Reading a minibinder's interface with a dynamin-type G domain

The starting design is an 82-residue minibinder that sits against both a strand and a helical surface of its target, a dynamin-type G domain-containing protein from Euteleostomi (the sequence shown may be just one domain of it). Every structure and binding change described here comes from a prediction model's assessment of the interface, and nothing has been measured.

Target sequence: MAASGLRTIGVITKLDLMDEGTDARDVLENKLLPLRRGYIGVVNRSQKDIDGKKDIRAALAAERKFFLSHPAYRHMADRMGTPHLQKVLNQQLTNHIRETLPSLRSKLQSQLLSLEKEVEEYKNFRPDDPTRKTKALLQ

Starting binder: SNDMMELLPLILDASNDYDVKFLILFLEADDDDDDVDDPNGGLFFRAIVSAKGVKEPETFKVKTKDDVADFIDYLEDVRRNQ

The two are predicted to dock like this:
Amino acid sequence: MAASGLRTIGVITKLDLMDEGTDARDVLENKLLPLRRGYIGVVNRSQKDIDGKKDIRAALAAERKFFLSHPAYRHMADRMGTPHLQKVLNQQLTNHIRETLPSLRSKLQSQLLSLEKEVEEYKNFRPDDPTRKTKALLQ
Amino acid sequence: SNDMMELLPLILDASNDYDVKFLILFLEADDDDDDVDDPNGGLFFRAIVSAKGVKEPETFKVKTKDDVADFIDYLEDVRRNQ
């Protein structure tokens, strides 16, 4: 089992390889394997599949057309596809960092205070004894 | 970089470049990650992949580009052994 479902989003790929008898509607509607943030389906090729020659707009339009034209997915088309996935993931990353920032700031402040204490111990150290430098670092 | 927004297209590219029946990605948080240098704040992908010709799905924790390379190595090995 993964961590909690607090930030869990499912991405289902290759939906264009399923026929109507095996569609992913129930999963994409978050009914079969519920996740807090649901599922996003994608179908089209990544940028790498283009060989650098295929128009990215054409690939995104074909994906959009797939969801709008498919009877099982038409009602959820606005919540599907690669652009929506990228938007949602970017939002989740931003939100997660924002939520963890106070804890990260506290950890950085603690590390800074520890380094300042180590520097102050070095300033009070007599330079004629190299073993004192090692002892100060170990405190 | 190991930014998740850069890792995502690499994972999707791999799933399209090989004979994969399905790929399910979960966005998860590693609660034990204390690394302040982690650009993703402890977030990672858990990938569940079902490759054609393989009976059971495999699961990968994908947090870095090295993890993507391991994922691709698996898919390459499956292709080679068909």

The binder's first strand pairs with a target strand, with L23, L25 and L27 making backbone hydrogen bonds to target T13, V11 and I9. Binder M5 and L8, in the first helix, and L43 and F45, in the second strand, cover a helical patch that includes target L85, L89, L93 and H96. From a binder loop, D34 and V36 reach toward target L104, K107 and L108.

Each mutant carries one change to the binder and is compared with the reference, the best design so far. At first, that is the starting design.

Q: Does M5A make this binder stickier to the target?

A: No, it is predicted to be less sticky. In the reference, the methionine extends from the binder's first helix to lie against target Q86, L89 and N90. Alanine is probably too short to cover that surface, but the mutant cannot be placed with confidence, so its contacts are uncertain.

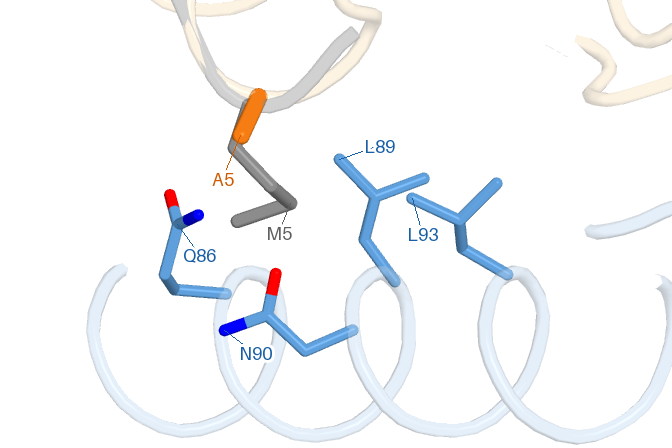
M5A beside target Q86, L89, N90 and L93, with the old side chain gray, the new one orange and target residues blue. Each close-up shows one of several predicted models, with close polar atoms joined by dashes; the text follows the consensus of the predictions, so the two can differ.

Q: True or false: M5N makes the design a weaker binder of the target.

A: False; its predicted binding barely shifts. Asparagine gives up the methionine's packing but hydrogen-bonds to target N90, which may roughly compensate in this setting. Elsewhere, binder V36 loses touch with target K107. The reference stays as it is.

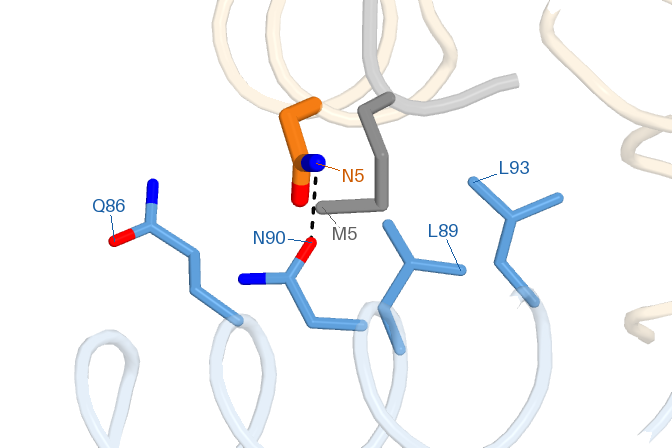
M5N with target Q86, L89, N90 and L93.

Q: With N16D, does the binder become less sticky toward the target?

A: No, it is predicted to become stickier. Binder N16, in the first helix, only grazes target K14, N44, R45 and S46. The aspartate rests against R45 and hydrogen-bonds to S46, including its backbone, while binder L12 gains a backbone hydrogen bond to target N44. A carboxylate plausibly suits this loop, with its hydrogen-bond donors and nearby positive charge. N16D is carried forward into the reference.

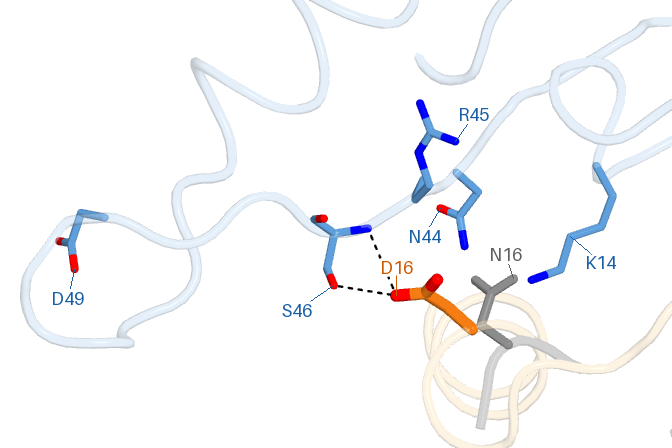
N16D among target K14, N44, R45, S46 and D49.

Q: Is L27V deleterious to binding of the target?

A: Yes, it is predicted to be deleterious. Leucine at this first-strand position touches target I9, L89 and Q92. Valine keeps the backbone bond to I9, but its side chain reaches only L89, and binder L8 loses contact with that same target residue. The thinner packing may outweigh a new salt bridge between binder D17 and target K48.

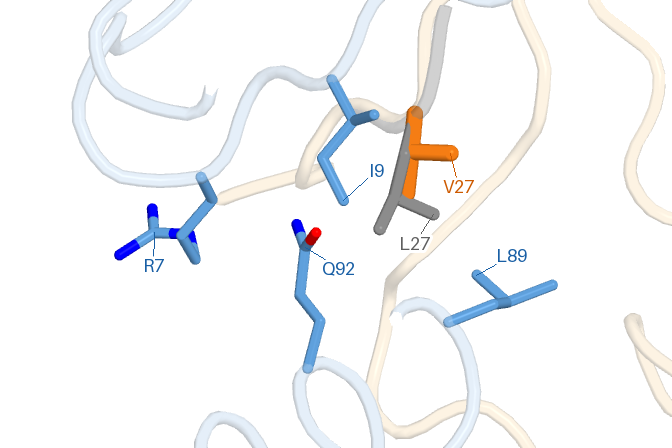
L27V with target R7, I9, L89 and Q92.

Q: Does A29V make the binder stickier?

A: No, the model expects it to be less sticky. Alanine, further along the same strand, hardly meets target R7 and H96, whereas valine presses against both. Binder M4 and M5 also pick up target L93, while binder L27 loses target Q92. The extra bulk may nudge the strand out of its preferred position.

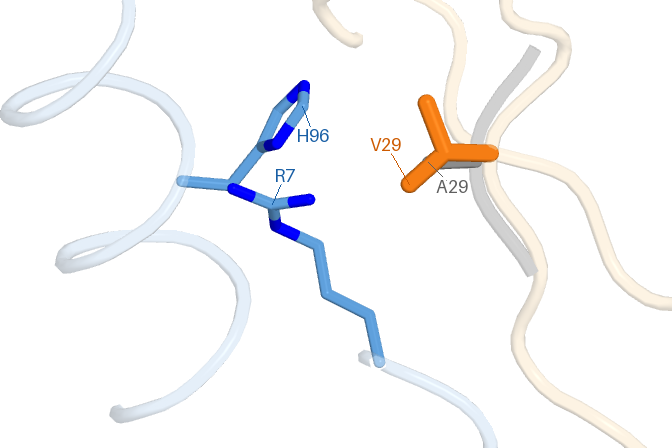
A29V near target R7 and H96.

Q: True or false: M5N weakens binding when the reference carries N16D.

A: True, predicted binding becomes weaker. As before, packing against target Q86, L89 and N90 is exchanged for a hydrogen bond to N90. The local contacts do not explain why the same trade costs more here, but methionine looks the more dependable choice.

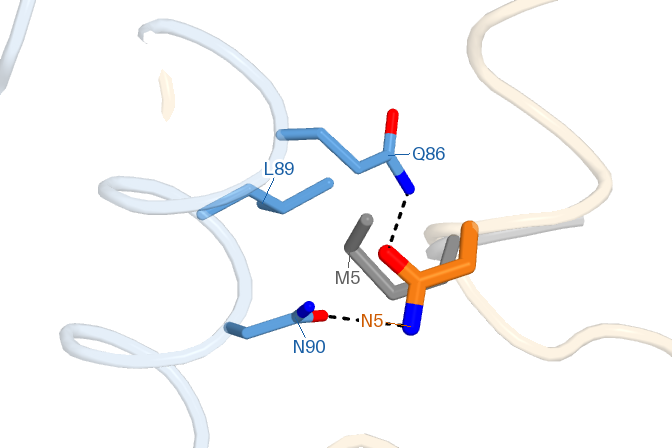
M5N with target Q86, L89 and N90.

Q: With G41F, does the binder become less sticky?

A: No, it is predicted to be about equally sticky. This binder loop position keeps its backbone hydrogen bond to target H96, and the new ring reaches target I97. Binder S15 gains a backbone bond to target K14, while binder L27 loses target Q92. Gains and losses may cancel, and the change is not kept.

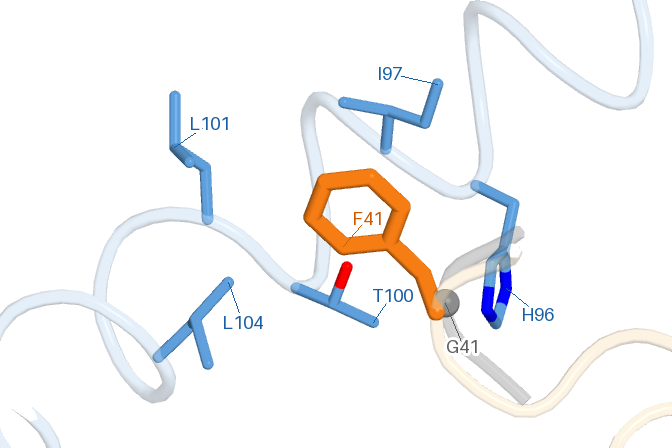
G41F beside target H96, I97, T100, L101 and L104.

Q: Is D34L deleterious to binding?

A: No, it is predicted to be advantageous. The aspartate in this binder loop forms a salt bridge with target K107. Leucine instead settles against target S103 and L104, and holds K107 through a backbone hydrogen bond. An exposed salt bridge competes with water, so covering a partly nonpolar helix surface may be worth more. The reference now carries N16D and D34L.

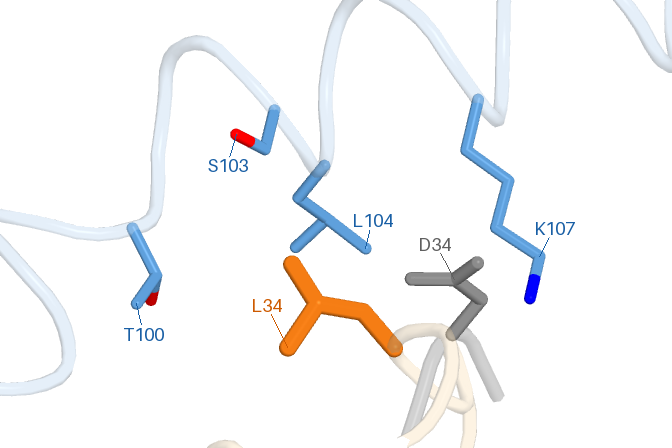
D34L along target T100, S103, L104 and K107.

Q: Does P9A make the binder stickier?

A: No, it is predicted to be far less sticky. Neither residue at this first-helix position makes lasting contact with the target. Binder L27 loses target Q92, while binder M4 gains target L93 and binder D17 pairs with target K48. These shifts hardly explain so large a drop; proline may help set the shape of the helix.

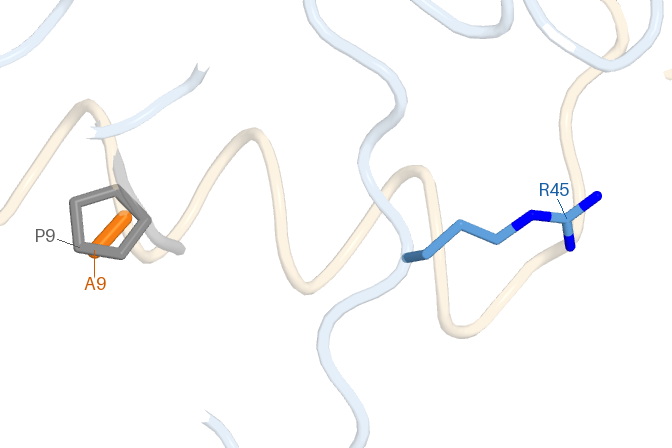
P9A with target R45.

Q: True or false: D3Q makes the design a weaker binder.

A: True, it becomes much weaker in the prediction. The aspartate, in the loop before the binder's first helix, only brushes target L93, and glutamine has no stable partner. Binder V20 loses target K14, and binder F26 gains target M1. Direct contacts say little here, though a negative charge often stabilizes the start of a helix.

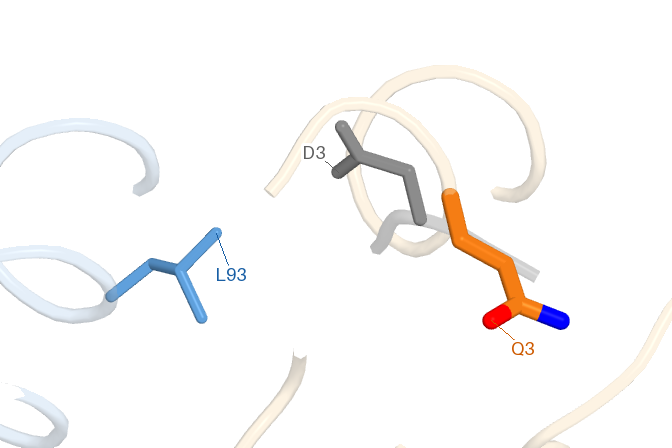
D3Q with target L93.

Q: With D31V, does the binder become less sticky?

A: Yes, it is expected to be far less sticky. Binder D31 lies in a loop with no consistent target contact, and valine merely skims target H96 and T100. Binder F26 loses target G10, although binder S15 bonds to target K14 and binder D33 pairs with target K107. The contacts leave the loss unexplained; perhaps branched, nonpolar valine suits the loop's shape poorly.

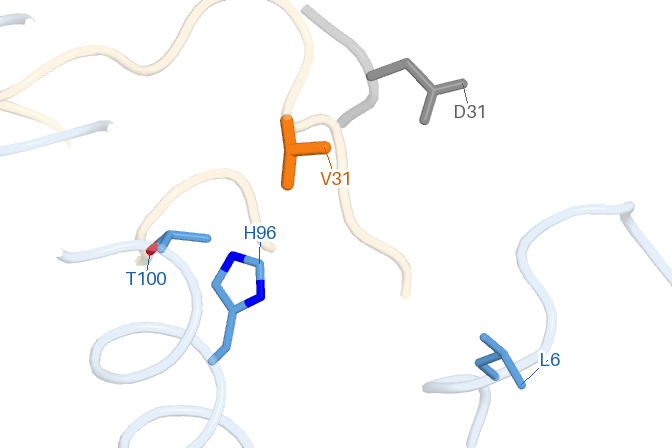
D31V near target L6, H96 and T100.

Q: Is L27V deleterious when the reference carries both N16D and D34L?

A: No, here it is predicted to be advantageous. Valine gives up the leucine's contacts with target L89 and Q92, and binder L8 again loses L89. This time, however, it keeps its packing and backbone bond with target I9 and adds backbone hydrogen bonding to target T8, while binder E28 reaches target G5.

Valine generally favors strands, and it seems to pay off when the pairing extends, which did not happen in the earlier L27V mutant. The two mutants differ only by D34L, so context appears to matter. L27V joins the reference.

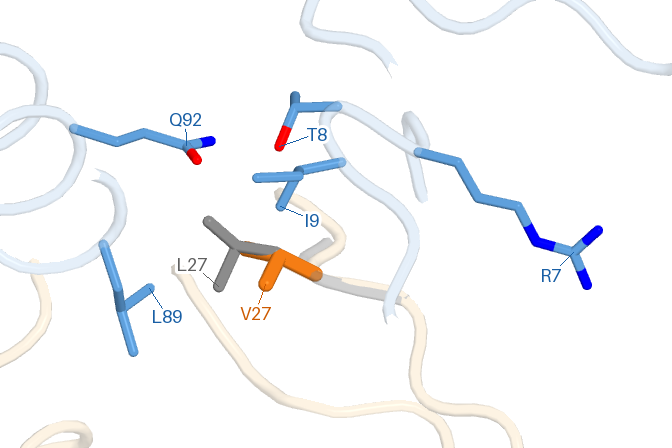
L27V with target R7, T8, I9, L89 and Q92.

Q: Does G41F make the binder stickier with V27 in place?

A: No, predicted stickiness falls. The backbone bond to target H96 survives, and the ring touches target I97 and L104. But binder V27 loses its bonds to target T8 and meets target L89, while binder F26 moves from target R7 to T8. The ring may disturb the extended pairing, which the reference for the earlier G41F mutant did not have.

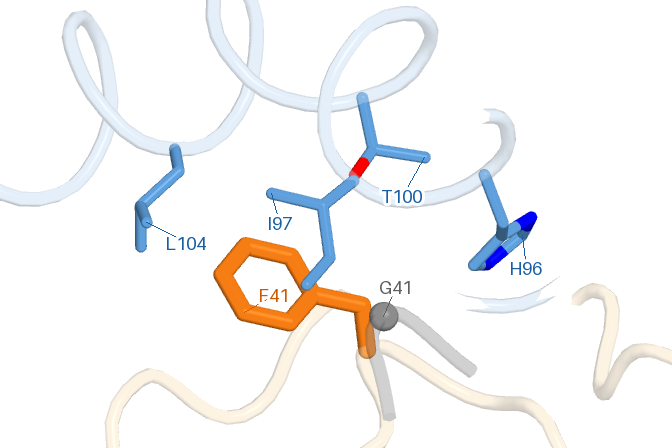
G41F with target H96, I97, T100 and L104.

Q: True or false: A29V weakens binding in the reference containing V27.

A: True, it is computed to bind more weakly. Binder A29 now pairs through its backbone with target L6, and valine trades that for contact with target H96. The backbone pairing of binder V27 with target T8 also goes, as does the salt bridge from binder D17 to target K54, despite new hydrogen bonds to target N44 and K14. Both A29V mutants suggest that this strand position favors a small side chain.

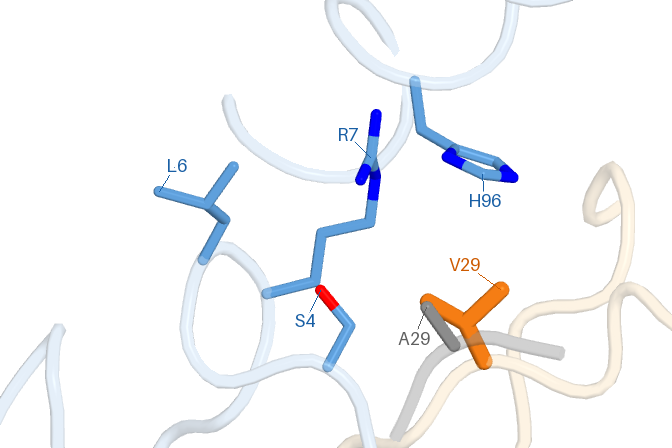
A29V among target S4, L6, R7 and H96.

Q: With N40M, does the binder become less sticky?

A: Yes, it is predicted to be much less sticky. Asparagine in this binder loop rests on target L93, and methionine extends to I97 as well. Meanwhile, binder M4 loses target L89, binder F26 loses target R7, and binder V27 no longer pairs with target T8. The local gain seems to come at the expense of the wider fit.

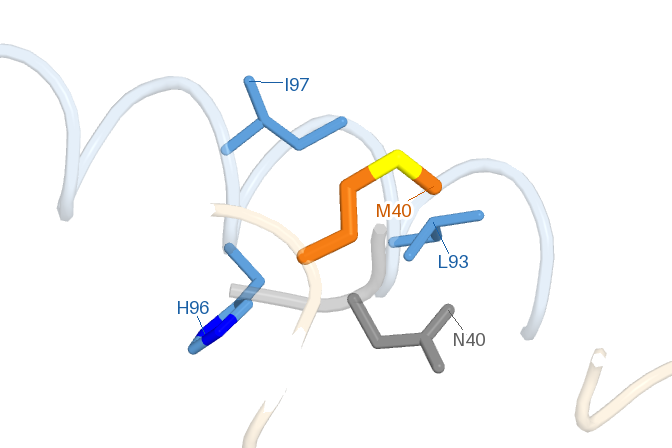
N40M beside target L93, H96 and I97.

Q: Is L12F deleterious to binding?

A: No, it is predicted to be neutral. Leucine in the binder's first helix scarcely reaches target T13, while phenylalanine lies against target R45 and L85. Binder F26 gains target Y39, but binder M4, D16 and E28 lose target L89, N44 and G5, respectively. The ring appears to fit without a net benefit, so the reference keeps leucine.

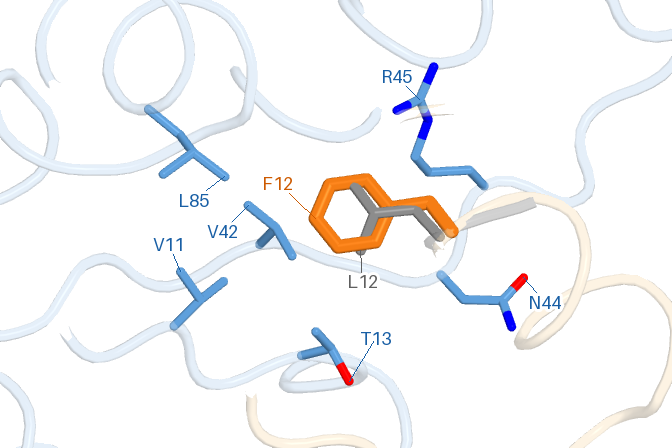
L12F among target V11, T13, V42, N44, R45 and L85.

Q: Does D3K make the binder stickier?

A: No, it is modelled as less sticky. Lysine loses the aspartate's faint touch on target L93 and finds no regular partner. Binder D16 loses target N44, and binder V27 stops pairing with target T8. Like glutamine, lysine removes a negative charge near the start of the helix, which may matter, though the contacts do not show why glutamine fares worse against its reference.

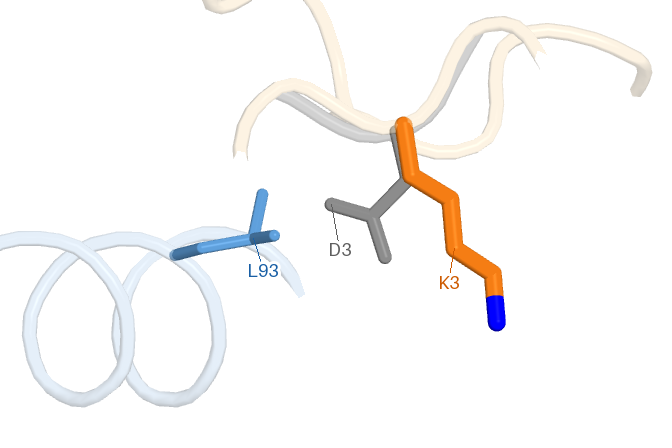
D3K with target L93.

Q: True or false: L25R makes the design a weaker binder.

A: True, it is predicted to be far weaker. Binder L25, within the paired strand, both packs against target V11 and bonds to its backbone. Arginine does neither and touches target T8 instead. Other contacts rearrange: binder F22 bonds to target T13, while binder V20 loses target K14 and binder D17 loses target K54. A long, charged side chain probably cannot occupy this nonpolar spot without shifting the strand.

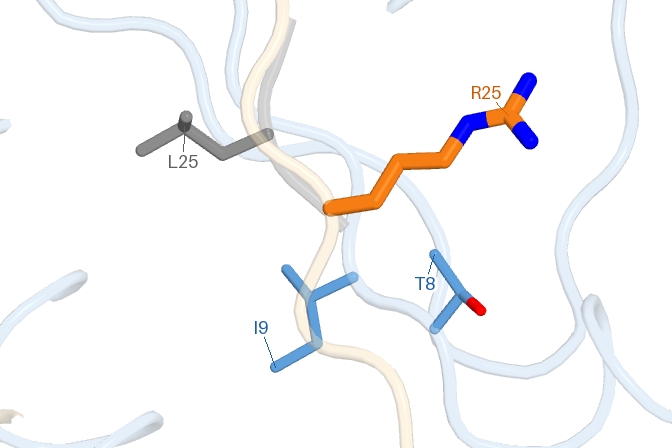
L25R with target T8 and I9, with the old binder overlaid on the new pose.

The best design overall carries N16D, D34L and L27V. It is predicted to bind far better than the starting design, and its interface is modelled with confidence.

Final binder: SNDMMELLPLILDASDDYDVKFLILFVEADDDDLDVDDPNGGLFFRAIVSAKGVKEPETFKVKTKDDVADFIDYLEDVRRNQ

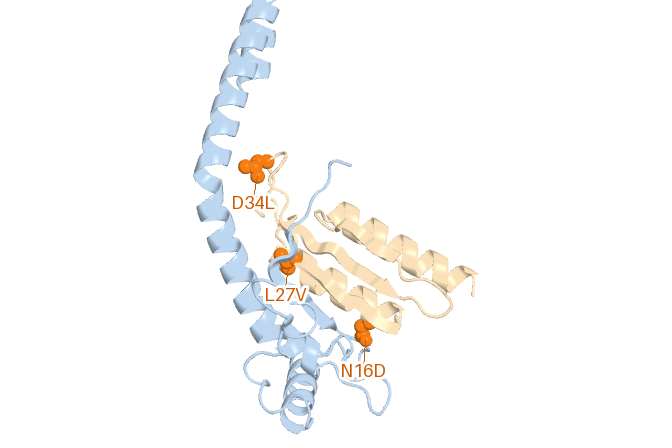
The whole final complex, with the target pale blue, the binder pale orange and side chains that differ from the start as orange spheres.

What the predictions favor for this target is, above all, an extended strand pairing, with binder L23, L25, V27 and A29 running along the target from T13 to L6. That strand does best with nonpolar leucine at 25, small alanine at 29 and, once L34 is present, valine at 27. Binder F26 and E28 add side-chain contacts, including a salt bridge from E28 to target R7.

On the target's helical surface, the predictions favor nonpolar cover: binder M4, M5, L8, L43 and F45 around target L85, L89 and L93, and binder L34 and V36 near target L104 and L108. The polar surroundings suit acids, with binder D16 beside target N44 and R45, binder D13 and D17 pairing with target K54, and binder D33 with target K107.

The predictions argue against arginine at binder position 25, a shorter side chain at 5, and added bulk at 29, 40 or 41, where new contacts can come at the cost of strand pairing. They also favor keeping binder D3, P9 and D31, whose tested replacements all lower predicted binding even though these residues make little or no contact with the target.